The target is a DUF4406 domain-containing protein.

Target sequence: MNIYISGPIEGVDNYREKFERAKRIIEKGENKVINPAGLDLYGLTREQILNLDLVLLNLCDTIYMLKGWESSCGANREFGYALAKGMDIMFERDE

Starting nanobody, numbered sequentially rather than by an antibody scheme: DVQLVESGGGLVQPGGSLRLSCAASESIESIILLAWYRQGPGEQRELVAVIIKDGVAIYADSVKGRFTISRDNAKNMVYLLMSNLRPEDTAVYYCNRLFPSPWGQGTQVTVSS

Modelled complex:
């Protein structure tokens, strides 16, 4: 599977840790993971970053939704795109 | 980790052109995102161009229409063709993956008359 991680970034102090932890959990076997929170995109406009994220999402067959995504505009945009594309959808769970 | 080595910088006049090269120590065929960054004097390092595995390229507004990023998977090379260079393009240019990885030495580009 090619998996894209989606979740809240703005206003979340430890968002990089949350995305990276999710990557380690789901990156098993033959799974390939795109972690957008790990990208160094300084120099691009917000619109370019959002569009790049959709291009990356389009390369995937599965989206992995982090807890709290429901209140994130960016994560909701990605979720709507994934639904429209007919991607497989996974949700982060408590342990 | 793949090592990426930059070359091709130099001194050029305004309006001039240069092609930067980035040689990879391993196959780049499976690398999804490759990029050129630059850091000018006293400035934060900034992304100038990204090329995705499928060939799609994205450019910072400051270089759009003047710079072209490309990749040659057979040669394990990434290129940045810079045209119509301006003094504000003066910087150390770095090739890297967009994911965290060590930075190379970079290659200096100086645009001055």
């Amino acid at each position: 599977m090619n998996i894209y991680i989606s979740g809240p970034i703005e206003g979340v102090d430890n968002y990089r840790e949350k995305f990276e932890r999710a990557k380690r959990i789901i990156e098993k076997g033959e799974n390939k993971v795109i972690n957008p929170a790990g990208l160094d995109l300084y120099g691009l406009t917000r619109e370019q970053i959002l569009n790049l994220d959709l291009v990356l999402l389009n390369l995937c067959d599965t989206i992995y939704m982090l807890k709290g995504w429901e209140s994130s505009c960016g994560a909701n945009r990605e979720f709507g795109y994934a639904l429209a594309k007919g991607m497989d959808i996974m949700f982060e769970r408590d342990e | 980790d793949v090592q990426l080595v930059e070359s091709g910088g130099g001194l050029v006049q305004p309006g001039g052109s240069l092609r930067l090269s980035c040689a990879a120590s391993e196959s780049i065929e499976s690398i999804i995102l490759l990029a050129w960054y630059r850091q000018g004097p006293g400035e934060q390092r900034e992304l100038v161009a990204v090329i995705i595995k499928d060939g799609v390229a994205i450019y910072a507004d400051s270089v759009k229409g003047r710079f072209t990023i490309s990749r040659d998977n057979a040669k394990n090379m990434v290129y940045l063709l810079m045209s119509n260079l301006r003094p504000e393009d003066t910087a150390v240019y770095y090739c890297n993956r967009l994911f965290p990885s060590p930075w190379g030495q970079g290659t200096q580009v100086t645009v001055s008359s």

All structures and outcomes described here come from computational prediction, and none from binding experiments.

## Variant 1: I52V

In the binder's CDR2, Ile52 rests against Leu52 and Val55 of a target helix. With I52V, the modelled interaction gets stronger, and this variant becomes the working design. Valine keeps the contact with target Val55 and gives up target Leu52, suggesting that a smaller side chain fits more comfortably against the helix.

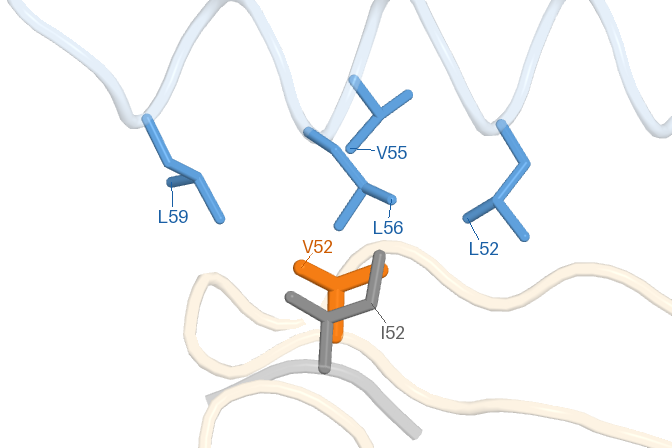
I52V beside target Leu52, Val55, Leu56 and Leu59, with the old side chain gray, the new one orange and target residues blue. These views use one predicted model apiece and draw its polar contacts as dashes; the description keeps to bonds found in a majority of the models.

## Variant 2: V52L

V52L lengthens the binder's new Val52, which touches target Val55. The replacement is predicted to be harmful, so valine stays. Leucine reaches both Val55 and Leu59 of the target, but binder Asp54 loses its contact with Leu59, and binder Val56 its contact with Val55. The longer side chain probably holds its neighbours away from the helix.

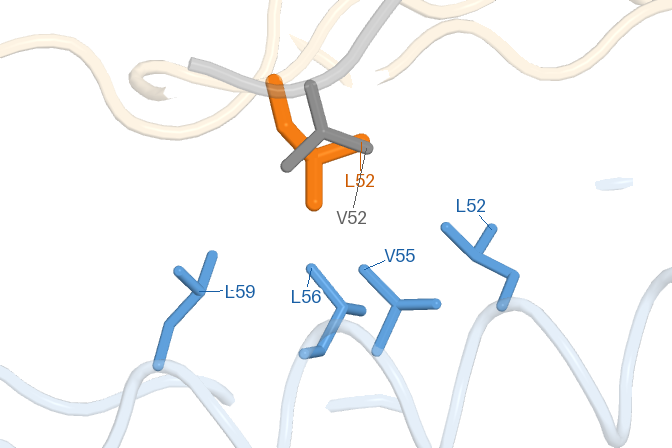
V52L with target Leu52, Val55, Leu56 and Leu59.

## Variant 3: I58L

Binder Ile58, also in CDR2, lies against target Leu44, Gln48 and Leu52. When I58L moves the branch point of its side chain, the modelled interaction gets weaker, and isoleucine is retained. Leucine touches only target Leu52. Because the two side chains are equal in size, the difference is likely one of shape.

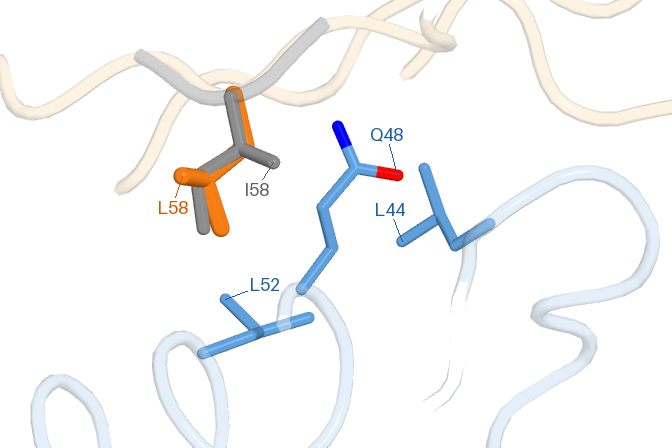
I58L with target Leu44, Gln48 and Leu52.

## Variant 4: L33H

L33H puts histidine in place of the binder's Leu33, a CDR1 residue that contacts target Leu39 and Leu56. The predicted effect is very harmful, and the variant is set aside. No reliable bound arrangement emerges, so the new contacts cannot be described. A polar ring is plausibly a poor partner for two hydrophobic leucines.

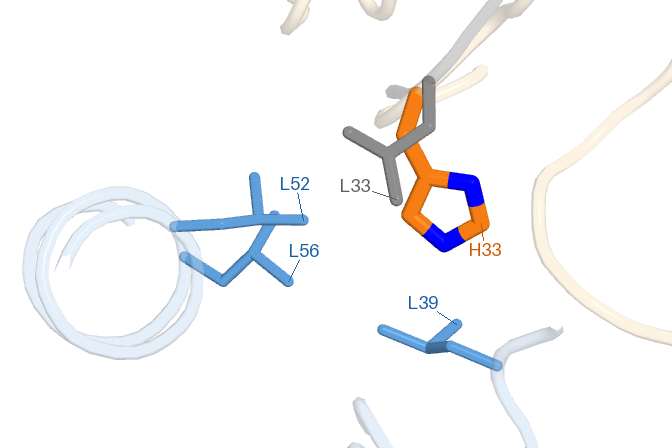
L33H near target Leu39, Leu52 and Leu56.

## Variant 5: I58V

I58V removes one carbon from binder Ile58, where it meets target Leu44, Gln48 and Leu52. This is predicted to be harmless but brings no gain, so the working design keeps isoleucine. Valine holds target Leu44 and Gln48, the two contacts that leucine loses. Branching next to the backbone, which valine shares with isoleucine, may therefore matter more than reaching target Leu52.

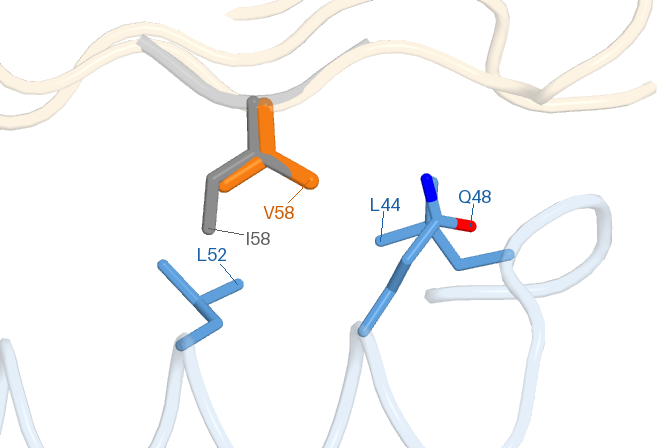
I58V with target Leu44, Gln48 and Leu52.

## Variant 6: K53S and V56T

K53S and V56T alter the binder's CDR2, where Lys53 has no consistent target contact and Val56 touches target Val55. Together they strengthen the modelled interaction, and both enter the working design. Ser53 grazes target Leu59, while Thr56 remains against target Val55. These small differences do not explain the gain, and neither replacement can be credited separately.

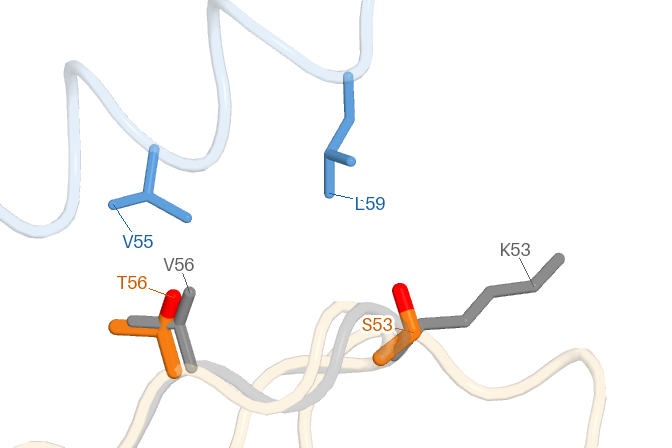
K53S and V56T with target Val55 and Leu59.

## Variant 7: I32Y and Y59F

This variant combines I32Y in CDR1 with Y59F in CDR2. Binder Ile32 sits on Ile34 of a target strand, and binder Tyr59 hydrogen-bonds through its backbone to target Gln48. The pair is predicted to be harmful and is dropped. Tyr32 keeps target Ile34 and adds a hydrogen bond to target Asn2, and Phe59 preserves the backbone bond. Binder Ile58, however, loses contact with Gln48, which may contribute to the decline.

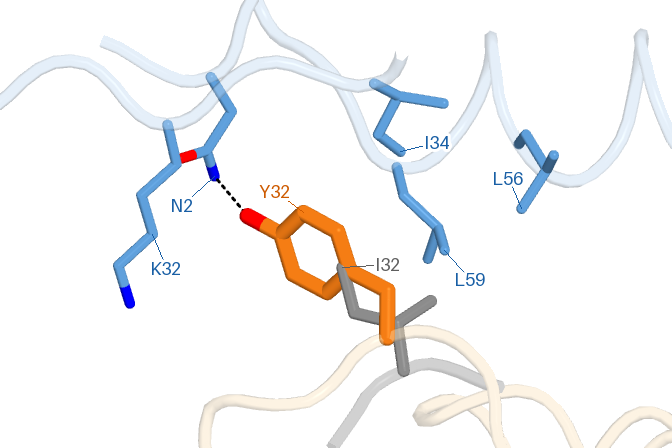
I32Y with target Asn2, Lys32, Ile34, Leu56 and Leu59.

## Variant 8: I32F

I32F alone places an aromatic ring where binder Ile32 touches target Ile34. The modelled interaction weakens, leaving isoleucine in place. Phenylalanine still meets Ile34, so no lost contact accounts for the result. A broad, flat ring may simply fit this strand less well than a compact aliphatic group.

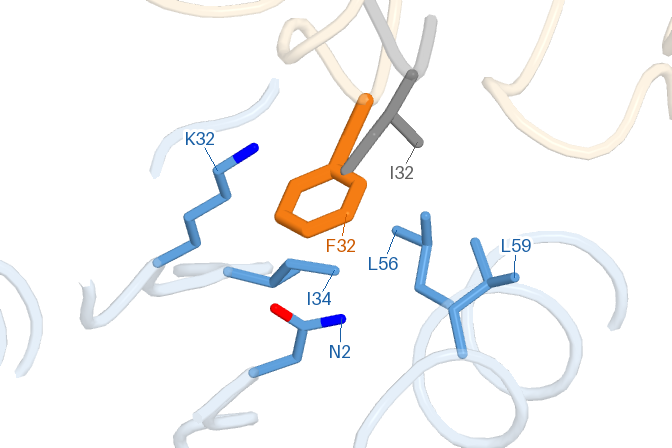
I32F with target Asn2, Lys32, Ile34, Leu56 and Leu59.

## Variant 9: I58L

I58L recurs, now in a binder carrying Ser53 and Thr56, with Ile58 still against target Leu44, Gln48 and Leu52. Again the replacement is predicted to be harmful and is not kept. Leucine once more retains only target Leu52, supporting the view that side-chain shape matters here.

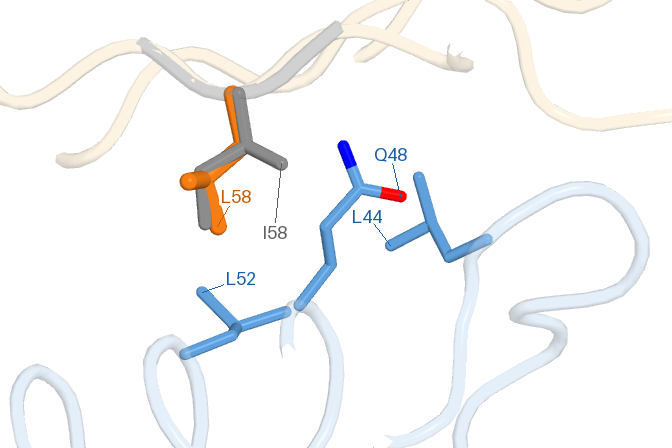
I58L beside target Leu44, Gln48 and Leu52.

## Variant 10: L33K and F99I

L33K and F99I change two binder residues that share target Leu39: Leu33, which also touches target Leu56, and Phe99 in CDR3. The modelled interaction gets much weaker, and neither is adopted. Lys33 retains only Leu56, while Ile99 just brushes target Gly38 and Leu39. Poorer coverage of Leu39 and a charge on a hydrophobic surface are both plausible causes, though their effects cannot be separated.

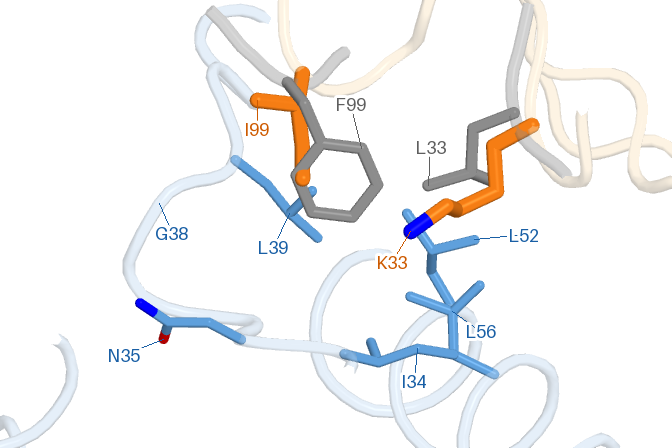
L33K and F99I among target residues including Gly38, Leu39 and Leu56.

## Variant 11: L98Y

In the binder's CDR3, Leu98 forms a backbone-to-backbone hydrogen bond with target Asp40 and touches target Leu41. L98Y leaves the modelled interaction about as strong as before and is not carried forward. Tyrosine instead contacts target Ile34, Asn35 and Leu39, with a hydrogen bond to the Asn35 backbone. Binder Leu33 also shifts from target Leu56 to target Leu52. The new contacts appear to offset those lost.

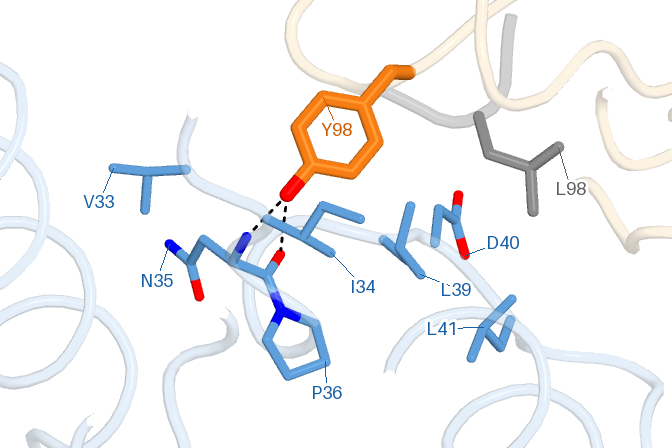
L98Y among target residues including Ile34, Asn35, Leu39, Asp40 and Leu41.

## Variant 12: P100Y

P100Y replaces the binder's Pro100, a CDR3 residue in only glancing contact with target Gly38. It is predicted to be harmless, without benefit, and proline remains. Tyrosine finds no lasting partner on the target, suggesting that this position lies at the margin of the interface.

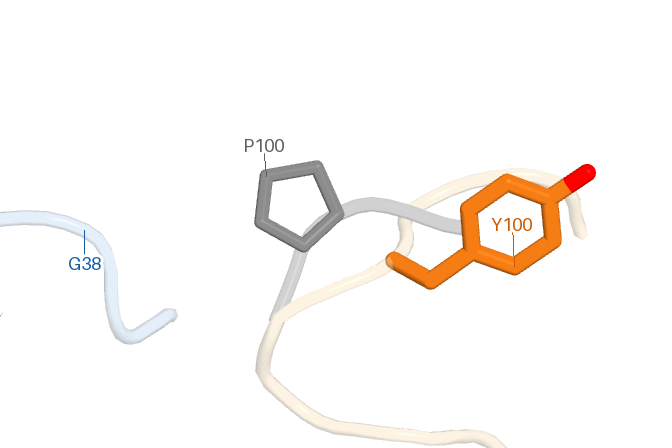
P100Y near target Gly38.

## Variant 13: I32Y and D54S

Here I32Y accompanies D54S in CDR2. Binder Ile32 rests on target Ile34, while binder Asp54 lightly touches target Val55 and Leu59. The result is a weaker modelled interaction, and the working design stands. Tyr32 contacts target Ile34 and Leu59 and hydrogen-bonds to target Asn2, binder Val52 gains Leu59, and Ser54 has no stable contact. The added contacts do not explain the decline. It is consistent with the result for I32F, although D54S may also contribute.

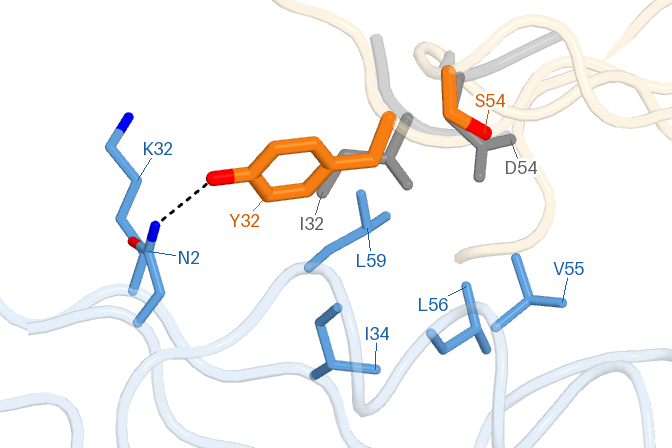
I32Y and D54S among target residues including Asn2, Ile34, Val55 and Leu59.

## Variant 14: L98G

L98G removes the side chain of binder Leu98, which touches target Leu41 while its backbone bonds to target Asp40. The modelled interaction gets much stronger, and glycine joins the working design. The Leu41 contact disappears, but the hydrogen bond persists and binder Phe99 gains target Gly38. Glycine's small size and backbone freedom probably let CDR3 settle more easily against this target loop.

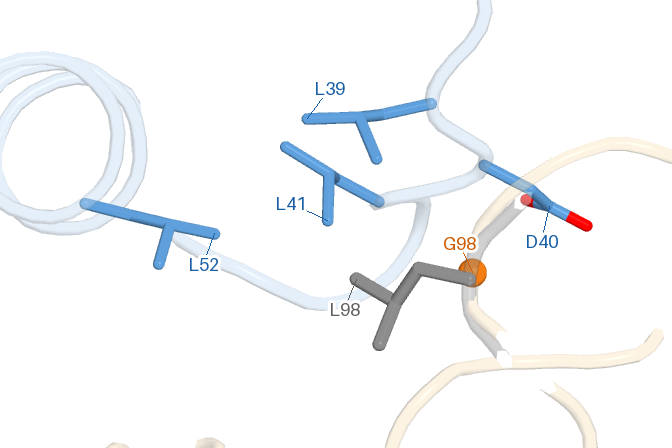
L98G with target Leu39, Asp40, Leu41 and Leu52.

## Variant 15: G98M

G98M gives a long, flexible side chain to binder Gly98, whose contact is the backbone bond to target Asp40. This is predicted to be harmful, so glycine is kept. Methionine makes the same bond and adds no contact, so it may restrict the loop while offering nothing in return.

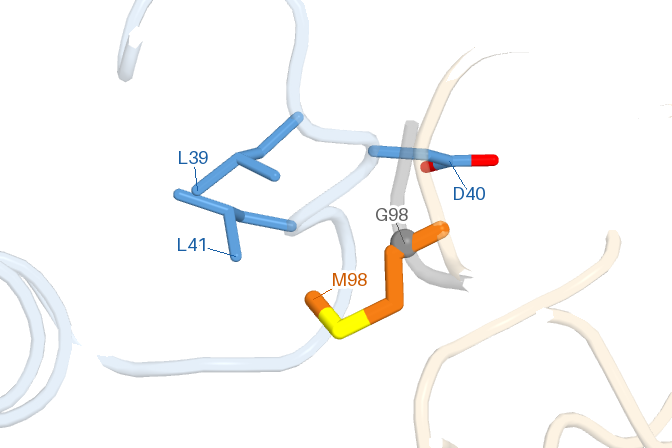
G98M with target Leu39, Asp40 and Leu41.

## Variant 16: V52L and G98S

V52L and G98S enlarge binder Val52, which touches target Val55, and binder Gly98, which bonds to target Asp40. A much weaker modelled interaction follows, and both are discarded. The new leucine spreads over target Leu52, Val55, Leu56 and Leu59, and binder Asp54 gains Leu59. Ser98 loses the backbone bond and only skims target Gly38 and Leu39. Since V52L is unfavourable alone in an earlier design, crowding at the helix may compound the loss of that bond.

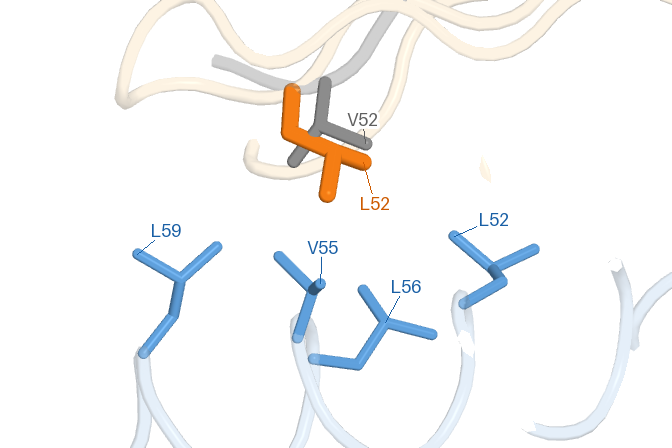
V52L beside target Leu52, Val55, Leu56 and Leu59.

## Variant 17: I58W

I58W introduces tryptophan where binder Ile58 meets target Leu44, Gln48 and Leu52. The replacement is predicted to be very harmful and is not retained. The binder's placement becomes too uncertain for contacts to be assigned. The double ring is probably too bulky for a site that accommodates isoleucine or valine.

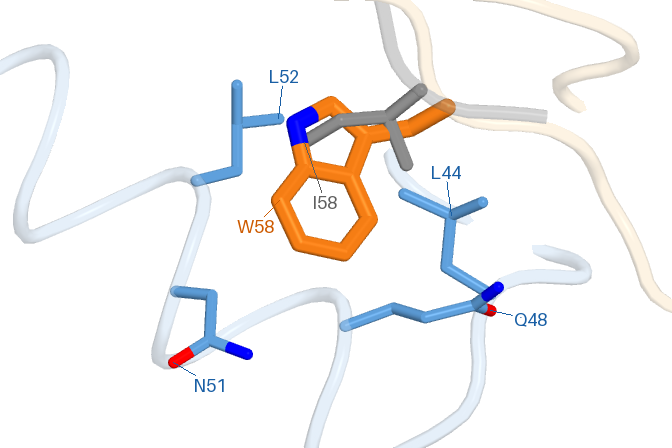
I58W near target Leu44, Gln48, Asn51 and Leu52.

## The final design and the target's preferences

The best design overall carries I52V, K53S, V56T and L98G. Its modelled interaction is much stronger than that of the starting nanobody, and its interface is predicted with confidence.

Final sequence: DVQLVESGGGLVQPGGSLRLSCAASESIESIILLAWYRQGPGEQRELVAVIVSDGTAIYADSVKGRFTISRDNAKNMVYLLMSNLRPEDTAVYYCNRGFPSPWGQGTQVTVSS

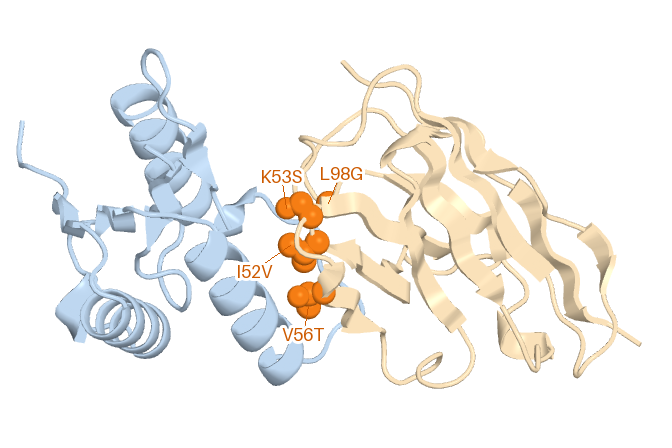
The final complex, with the target pale blue, the binder pale orange and side chains that differ from the start as orange spheres.

The predictions favour a binder that combines backbone hydrogen bonds to the target's Leu39 to Leu44 loop with compact packing on the adjoining helix. Along the loop, binder Gly98 bonds to target Asp40, and binder Phe99 covers target Gly38 and Leu39. The binder's framework also contributes, although no variant tests it: Tyr37 bonds to the target's Asp40 backbone, Gln44 and Glu46 touch target Tyr42, and Leu47 pairs with the Tyr42 backbone while contacting target Leu41 and Leu44.

Against the helix, the favoured binder residues branch close to the backbone: valine at 52, isoleucine or valine at 58, and threonine at 56, the last supported only together with Ser53. The backbone of binder Tyr59 adds a bond to target Gln48. In CDR1, the predictions favour aliphatic Ile32 against target Ile34, and hydrophobic Leu33 bridging target Leu39 and Leu56.

They argue against aromatic rings at binder position 32, polar or charged residues at 33, leucine at 52, and leucine or tryptophan at 58. At 98 they prefer no side chain at all. For this target, a close fit appears to count for more than added bulk.